The target is the GrdX protein from Synergistales.

Target sequence: MKVISNNPLVIEKMENTFFVEGTPLDVLLEVRKHLGSGDRLVSMPLPANQRLFMNPYRSIVVDEHSAGLSMKSMQLLENAIERFRMQAFNRSSDAEKDFALMDLEQVLTVLKAM

Starting binder sequence: SEDEKELKEQKEAYDKKVKEREKKDPDYEAFDFQEVLDEVMEFSDEDSLLRKTAIKVLIKFLKFNMKLLN

Predicted structure:
Amino acid sequence: MKVISNNPLVIEKMENTFFVEGTPLDVLLEVRKHLGSGDRLVSMPLPANQRLFMNPYRSIVVDEHSAGLSMKSMQLLENAIERFRMQAFNRSSDAEKDFALMDLEQVLTVLKAM
Amino acid sequence: SEDEKELKEQKEAYDKKVKEREKKDPDYEAFDFQEVLDEVMEFSDEDSLLRKTAIKVLIKFLKFNMKLLN
Repeated sequence: MKVISNNPLVIEKMENTFFVEGTPLDVLLEVRKHLGSGDRLVSMPLPANQRLFMNPYRSIVVDEHSAGLSMKSMQLLENAIERFRMQAFNRSSDAEKDFALMDLEQVLTVLKAM
Repeated sequence: SEDEKELKEQKEAYDKKVKEREKKDPDYEAFDFQEVLDEVMEFSDEDSLLRKTAIKVLIKFLKFNMKLLN
């Protein structure tokens, strides 16, 4: 399993990570490149939060040794990219630490469910 | 499943708290978990791993967002 993430806590705590510097959209675009190489989604790229509670962090878990391109993974990812592009992005530094911790928790939840 | 049962319970609890918050603050914009739930159910139907992970994550998101309403 590989975790593609812009969250410093995820990068610090997890093995087999790919760090993406930037926004949640930058993470989704990087995931798209990895799916193009045959990786497969293990976690759903859930829609962006509402404008007032935008989480600046996104972490996606993929499986690196898939037997070929996954059209379902690619469709789910393209839907997430389109939805994110349609949202107004509002960052709040007041909750940044809580958002980073929640993003880490969701990654751990995904890996634990496997 | 037990996770699906818990998801329904947490979604209901969240919706209750949102209604209470909207009575106090009509301009409050809550995160729309119904849309996310519908996407999970539609796109995870044939992939049991994606469905399992998505449901568990949604339960966590609902609990987290309910704390923000307090």

All structures and outcomes here were computed, and none was tested by experiment.

The first design changed the binder's third helix, L to N at position 49 and V to S at position 57, and ranked about level with the start. N49 touched the target's M114, while the smaller, polar S57 only grazed the target's T109, against which valine had rested. Gains elsewhere, including a salt bridge from D45 to the target's K72, may have offset this. The start remained the parent sequence.

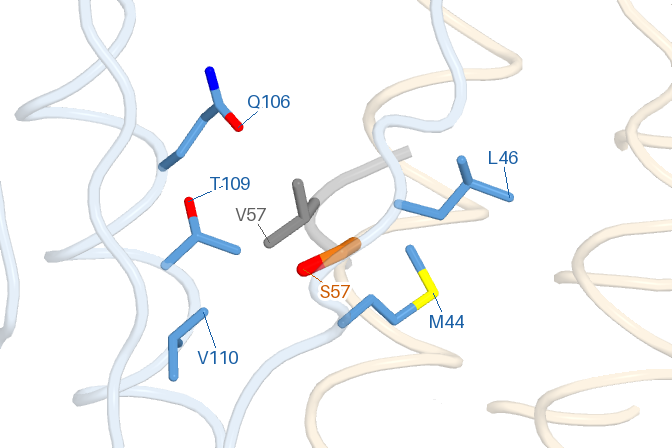
V to S at position 57 near target M44, T109 and V110, with the old side chain gray, the new one orange and target residues blue. The close-ups each come from a single predicted structure, whose polar contacts are dashed; only those that persist from model to model count as bonds in the text.

Changing K to Q at position 56, in the same helix, gave a better predicted binder and a new parent sequence. Both side chains lay against the target's A113, and the binder's E39 gained contact with the target's M44. A neutral amide may suit an alanine neighbor better than a charge does, though the contacts hardly explain the gain.

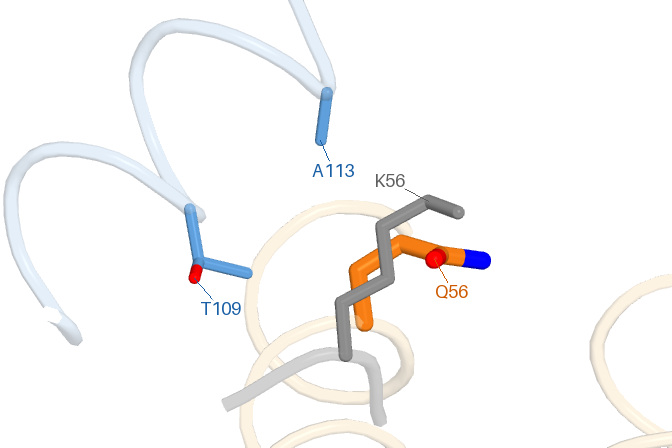
K to Q at position 56, beside target T109 and A113.

The next design combined E to D at position 39, K to N at 60, F to L at 61 and M to R at 66, and ranked far lower. In the second helix, the shorter D39 no longer reached the target's M44 and L76. N60 traded a salt bridge to the target's E105 for a hydrogen bond to its T109, and L61 only skimmed the patch that phenylalanine had covered, target A48, L52, M102 and Q106. Position 66 stayed off the interface. A backbone hydrogen bond between binder D32 and target Q50 also vanished.

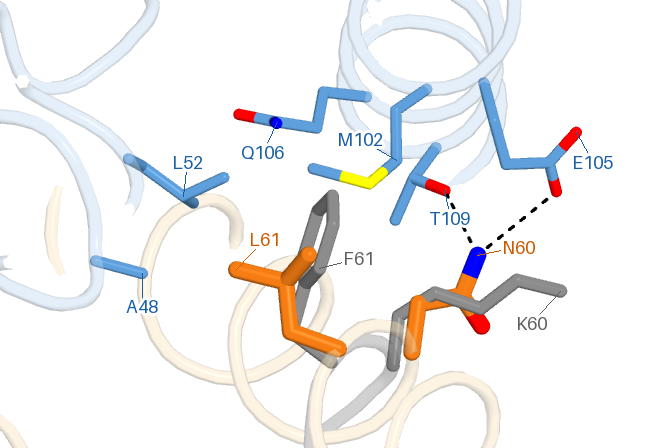
F to L at position 61 and K to N at 60, with target A48, L52, M102, E105, Q106 and T109.

Together, F to P at position 33, L to I at 49, A to G at 54 and K to I at 60 were expected to reduce affinity. The binder shifted on the target. P33 gave up the ring's contacts with target A48 and N49, and I60 lay along target M102, E105, Q106 and T109 but could form no salt bridge. I49 moved from target V42 toward A113, and G54 remained marginal. Proline and glycine can also destabilize helices, so several causes were plausible.

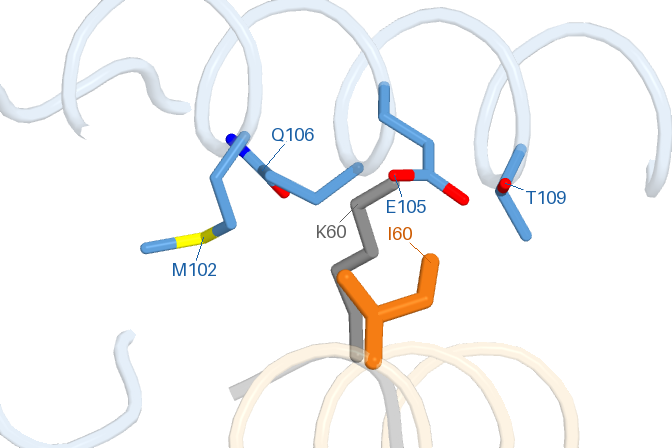
K to I at position 60 near target M102, E105, Q106 and T109, with the old binder laid onto the new pose.

A design with E to V at position 29, F to L at 33, V to T at 57 and K to E at 60 was predicted to bind far worse. In the loop before the second helix, V29 lost the salt bridge to the target's R51. L33 and T57 kept only faint contact with target A48 and T109, respectively. E60 put a negative charge where lysine had paired with the target's E105, probably replacing attraction with repulsion.

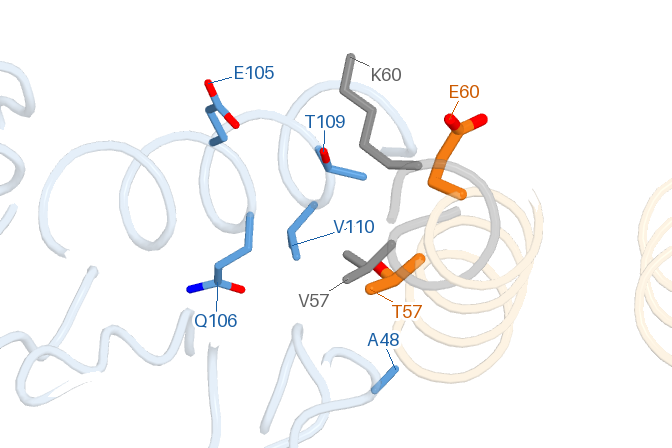
V to T at position 57 and K to E at 60, with target E105, Q106, T109 and V110.

Two changes in the second helix, E to F at position 39 and F to Y at 43, made a poorer predicted binder. F39 met the target's L46, L76 and N79, while Y43 kept target L76 and exchanged M44 and K72 for Q75. Neither side chain now lay against target M44, and the backbone bond from binder D32 to target Q50 was lost, which may have outweighed the new contacts.

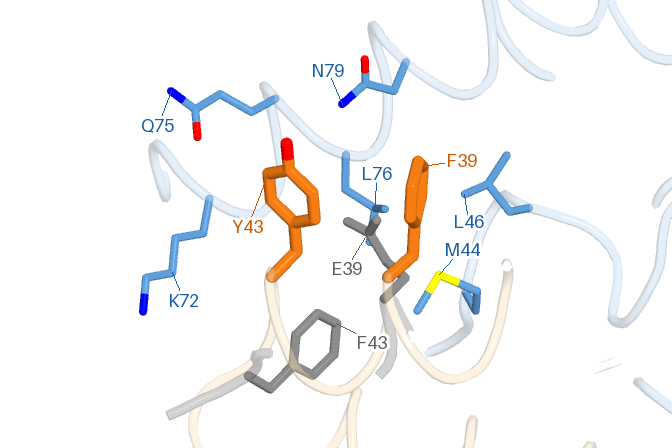
E to F at position 39 and F to Y at 43, among target M44, L46, K72, Q75, L76 and N79.

Combining F to M at position 33, E to D at 39, L to N at 49 and N to Q at 65 gave a design that ranked far lower. M33 merely brushed the target's A48 and N49, D39 fell away from its L76, N49 kept its M114 but lost V42, and Q65 lay clear of the target. Binder D32 again lost its backbone bond. With both shortened acid and lost ring recurring in lower-ranked designs, reach at 39 and a flat surface at 33 seemed useful, though neither was isolated.

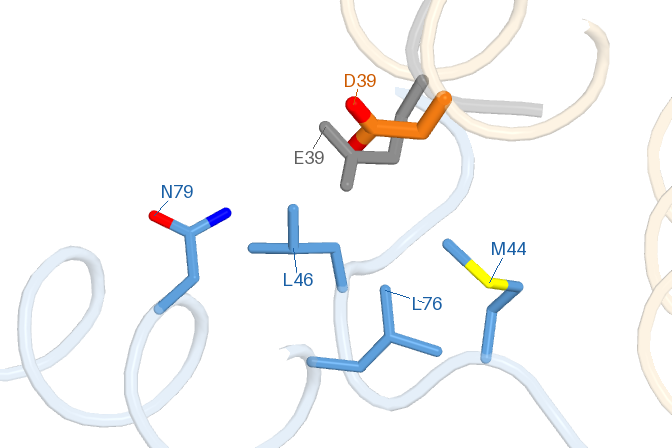
E to D at position 39, near target M44, L46, L76 and N79.

With F to A at position 31 and F to Y at 43, the design was predicted to bind better and became the parent sequence. A31, in the loop, kept the target's N49 but released its R51, and new hydrogen bonds involving backbone joined binder E29 to target R51 and binder D32 to target Q50. Y43 kept only target K72. Removing the bulky ring at 31 may have let the loop settle closer, although the two changes shared the result.

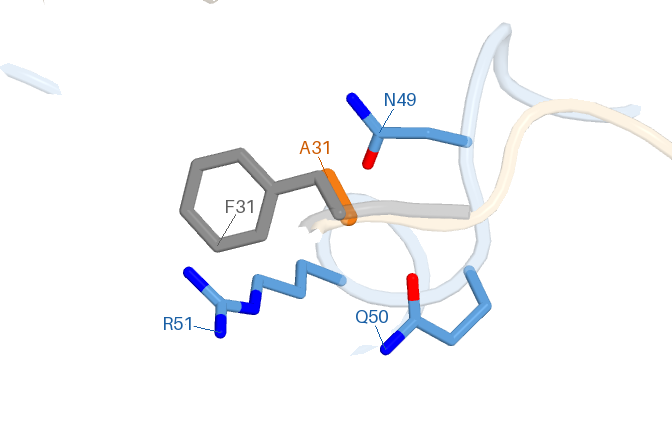
F to A at position 31, beside target N49, Q50 and R51.

The following design carried V to T at position 36, E to F at 39, E to P at 46 and R to Y at 51. It ranked higher, and all four changes passed into the parent sequence. Valine had lain against target L46 and A48; threonine, similar in size, touched P47 and A48 and added a hydrogen bond to the P47 backbone. F39 spread over target M44, L46, L76, N79 and A80, a largely nonpolar surface suited to a ring. Positions 46 and 51 stayed out of contact. Since F39 had also appeared in a poorer design, its value probably depended on its neighbors.

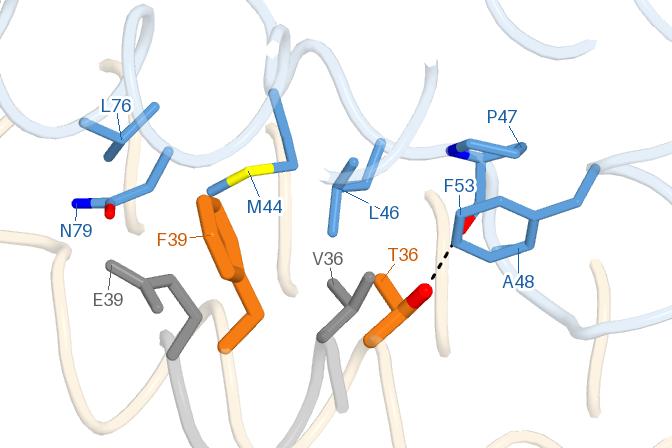
E to F at position 39 and V to T at 36, with target M44, L46, P47, A48, L76 and N79.

Changing A to D at position 30 left predicted affinity about the same and was not kept. Like alanine, the aspartate in this loop only grazed the target's R51, forming no salt bridge. New hydrogen bonds elsewhere, to target Q50 and R51, brought no clear benefit.

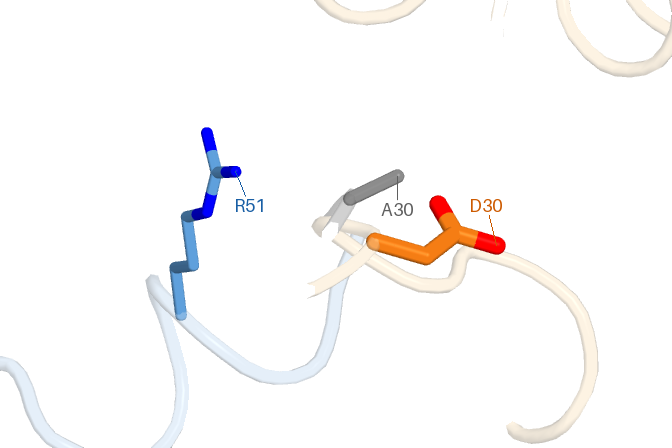
A to D at position 30, next to target R51.

A poorer predicted binder came from E to M at position 35 with S to P at 44. In the second helix, E35 had made a hydrogen bond to the target's Q50 and a salt bridge to its R83. Methionine touched target F53 and R83 but could replace neither bond, a likely cost. In the loop after that helix, P44 lost serine's slight contact with the target.

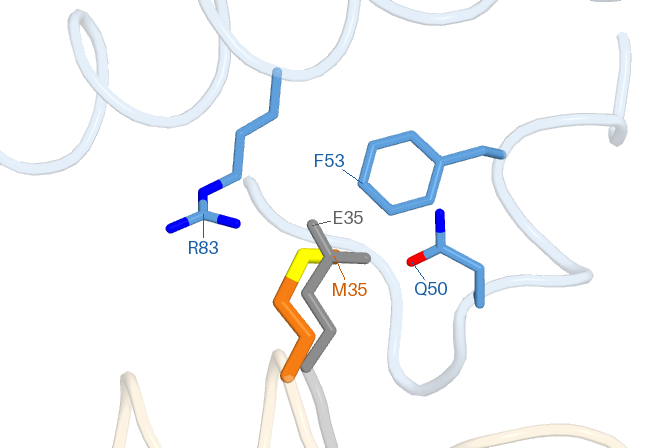
E to M at position 35, with target Q50, F53 and R83.

Changing T to V at position 36, V to I at 40, K to Y at 52 and F to W at 61 was expected to reduce affinity. V36 and Y52 lost hydrogen bonds to the target backbone at P47 and A113, respectively. I40 touched target M44 as valine had, and the larger W61 exchanged target Q106 for E105. The added bulk apparently did not repay the lost bonds.

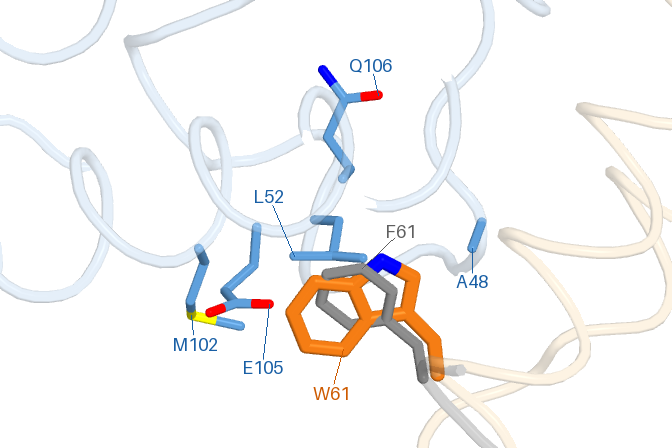
F to W at position 61, among target A48, L52, M102, E105 and Q106.

On its own, T to Q at position 53 was predicted to bind far worse. From the third helix, threonine had hydrogen-bonded to the backbone of the target's V42 while resting against its V110. The longer glutamine bonded to the V110 backbone instead and reached target A113, while binder F39 and Y43 each lost contact area. The site therefore seemed to need a short hydrogen-bonding group aimed at V42.

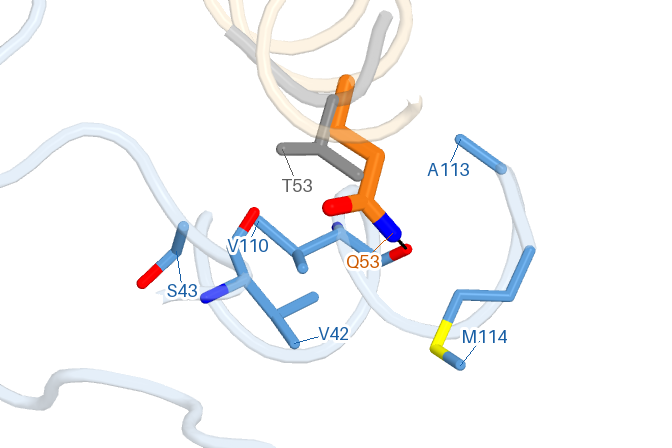
T to Q at position 53, with target V42, V110 and A113.

The single change F to Y at position 61 ranked lower. The ring still met target A48, L52 and Q106, but its contact with M102 became a hydrogen bond to that residue's backbone. Binder E35 lost its bond to target Q50, and binder K60 loosened against target E105, suggesting that making room for the hydroxyl disturbed the wider fit.

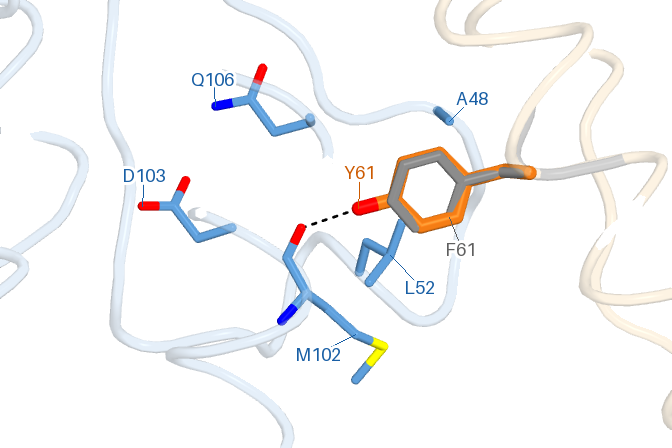
F to Y at position 61, with target A48, L52, M102 and Q106.

Reverting Y to F at position 43 made no clear difference to predicted binding, and tyrosine stayed. Both rings lay against the target's L76 and N79, so the hydroxyl appeared dispensable here.

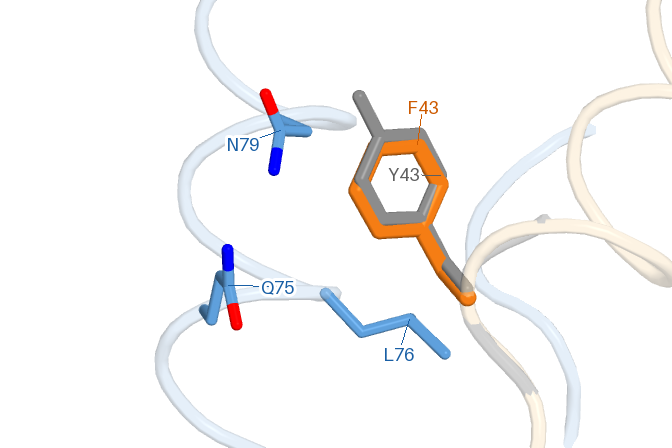
Y to F at position 43, beside target Q75, L76 and N79.

A design with E to W at position 29, V to W at 40, L to N at 49 and K to L at 52 ranked far lower. It could not be placed reliably on the target, so its contacts were unknown. The replaced residues had hydrogen-bonded to target R51 and A113 and touched V42, M44 and M114. Tryptophan may have been too large for valine's place against M44, but that remained conjecture.

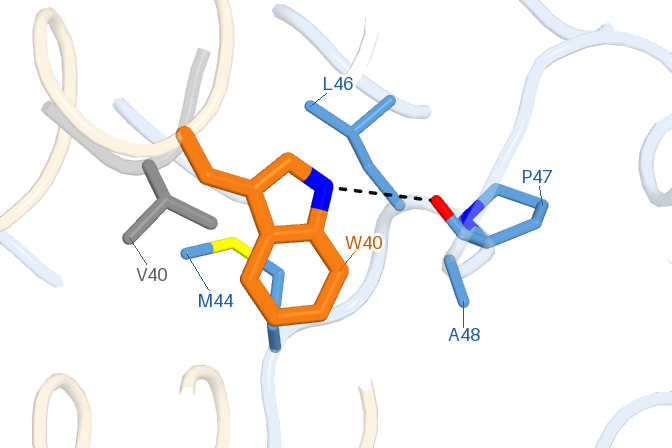
V to W at position 40, near target M44, L46, P47 and A48.

The best design was the parent sequence carrying A31, T36, F39, Y43, P46, Y51 and Q56. It ranked far higher than the start, with a confidently predicted interface.

Final binder sequence: SEDEKELKEQKEAYDKKVKEREKKDPDYEAADFQETLDFVMEYSDPDSLLYKTAIQVLIKFLKFNMKLLN

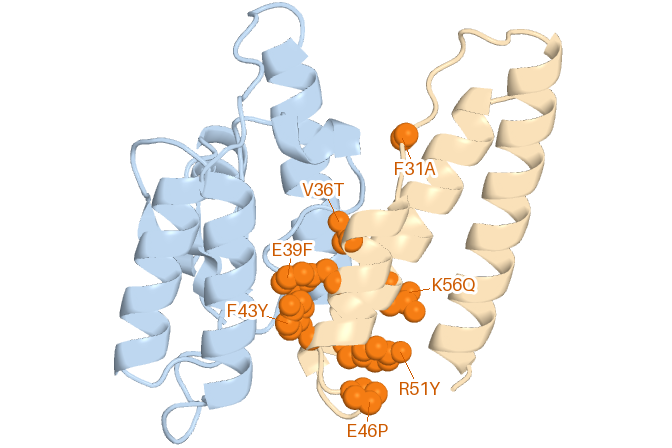
The final complex, with the target pale blue, the binder pale orange and side chains that differ from the start as orange spheres.

The predictions favored a binder whose second and third helices engaged the target's loop from L41 to N49 and the helices beside it. The clearest preferences were threonine at binder position 53, bonded to the target's V42 backbone, and phenylalanine at 61, covering target A48, L52, M102 and Q106. Glutamine was preferred to lysine at 56. Evidence from combined changes supported a small residue at 31, phenylalanine at 33, threonine at 36 and, in that setting, phenylalanine at 39 over target M44, L46 and L76. Either phenylalanine or tyrosine served at 43.

Around this core, the favored designs paired binder E29 and E35 with target R51 and R83, binder K60 with target E105, and the backbones of binder D32 and target Q50. The predictions argued against lengthening position 53 or adding a hydroxyl at 61 and, less directly, against aspartate at 39, great bulk at 40 and loss of the charges at 35 and 60.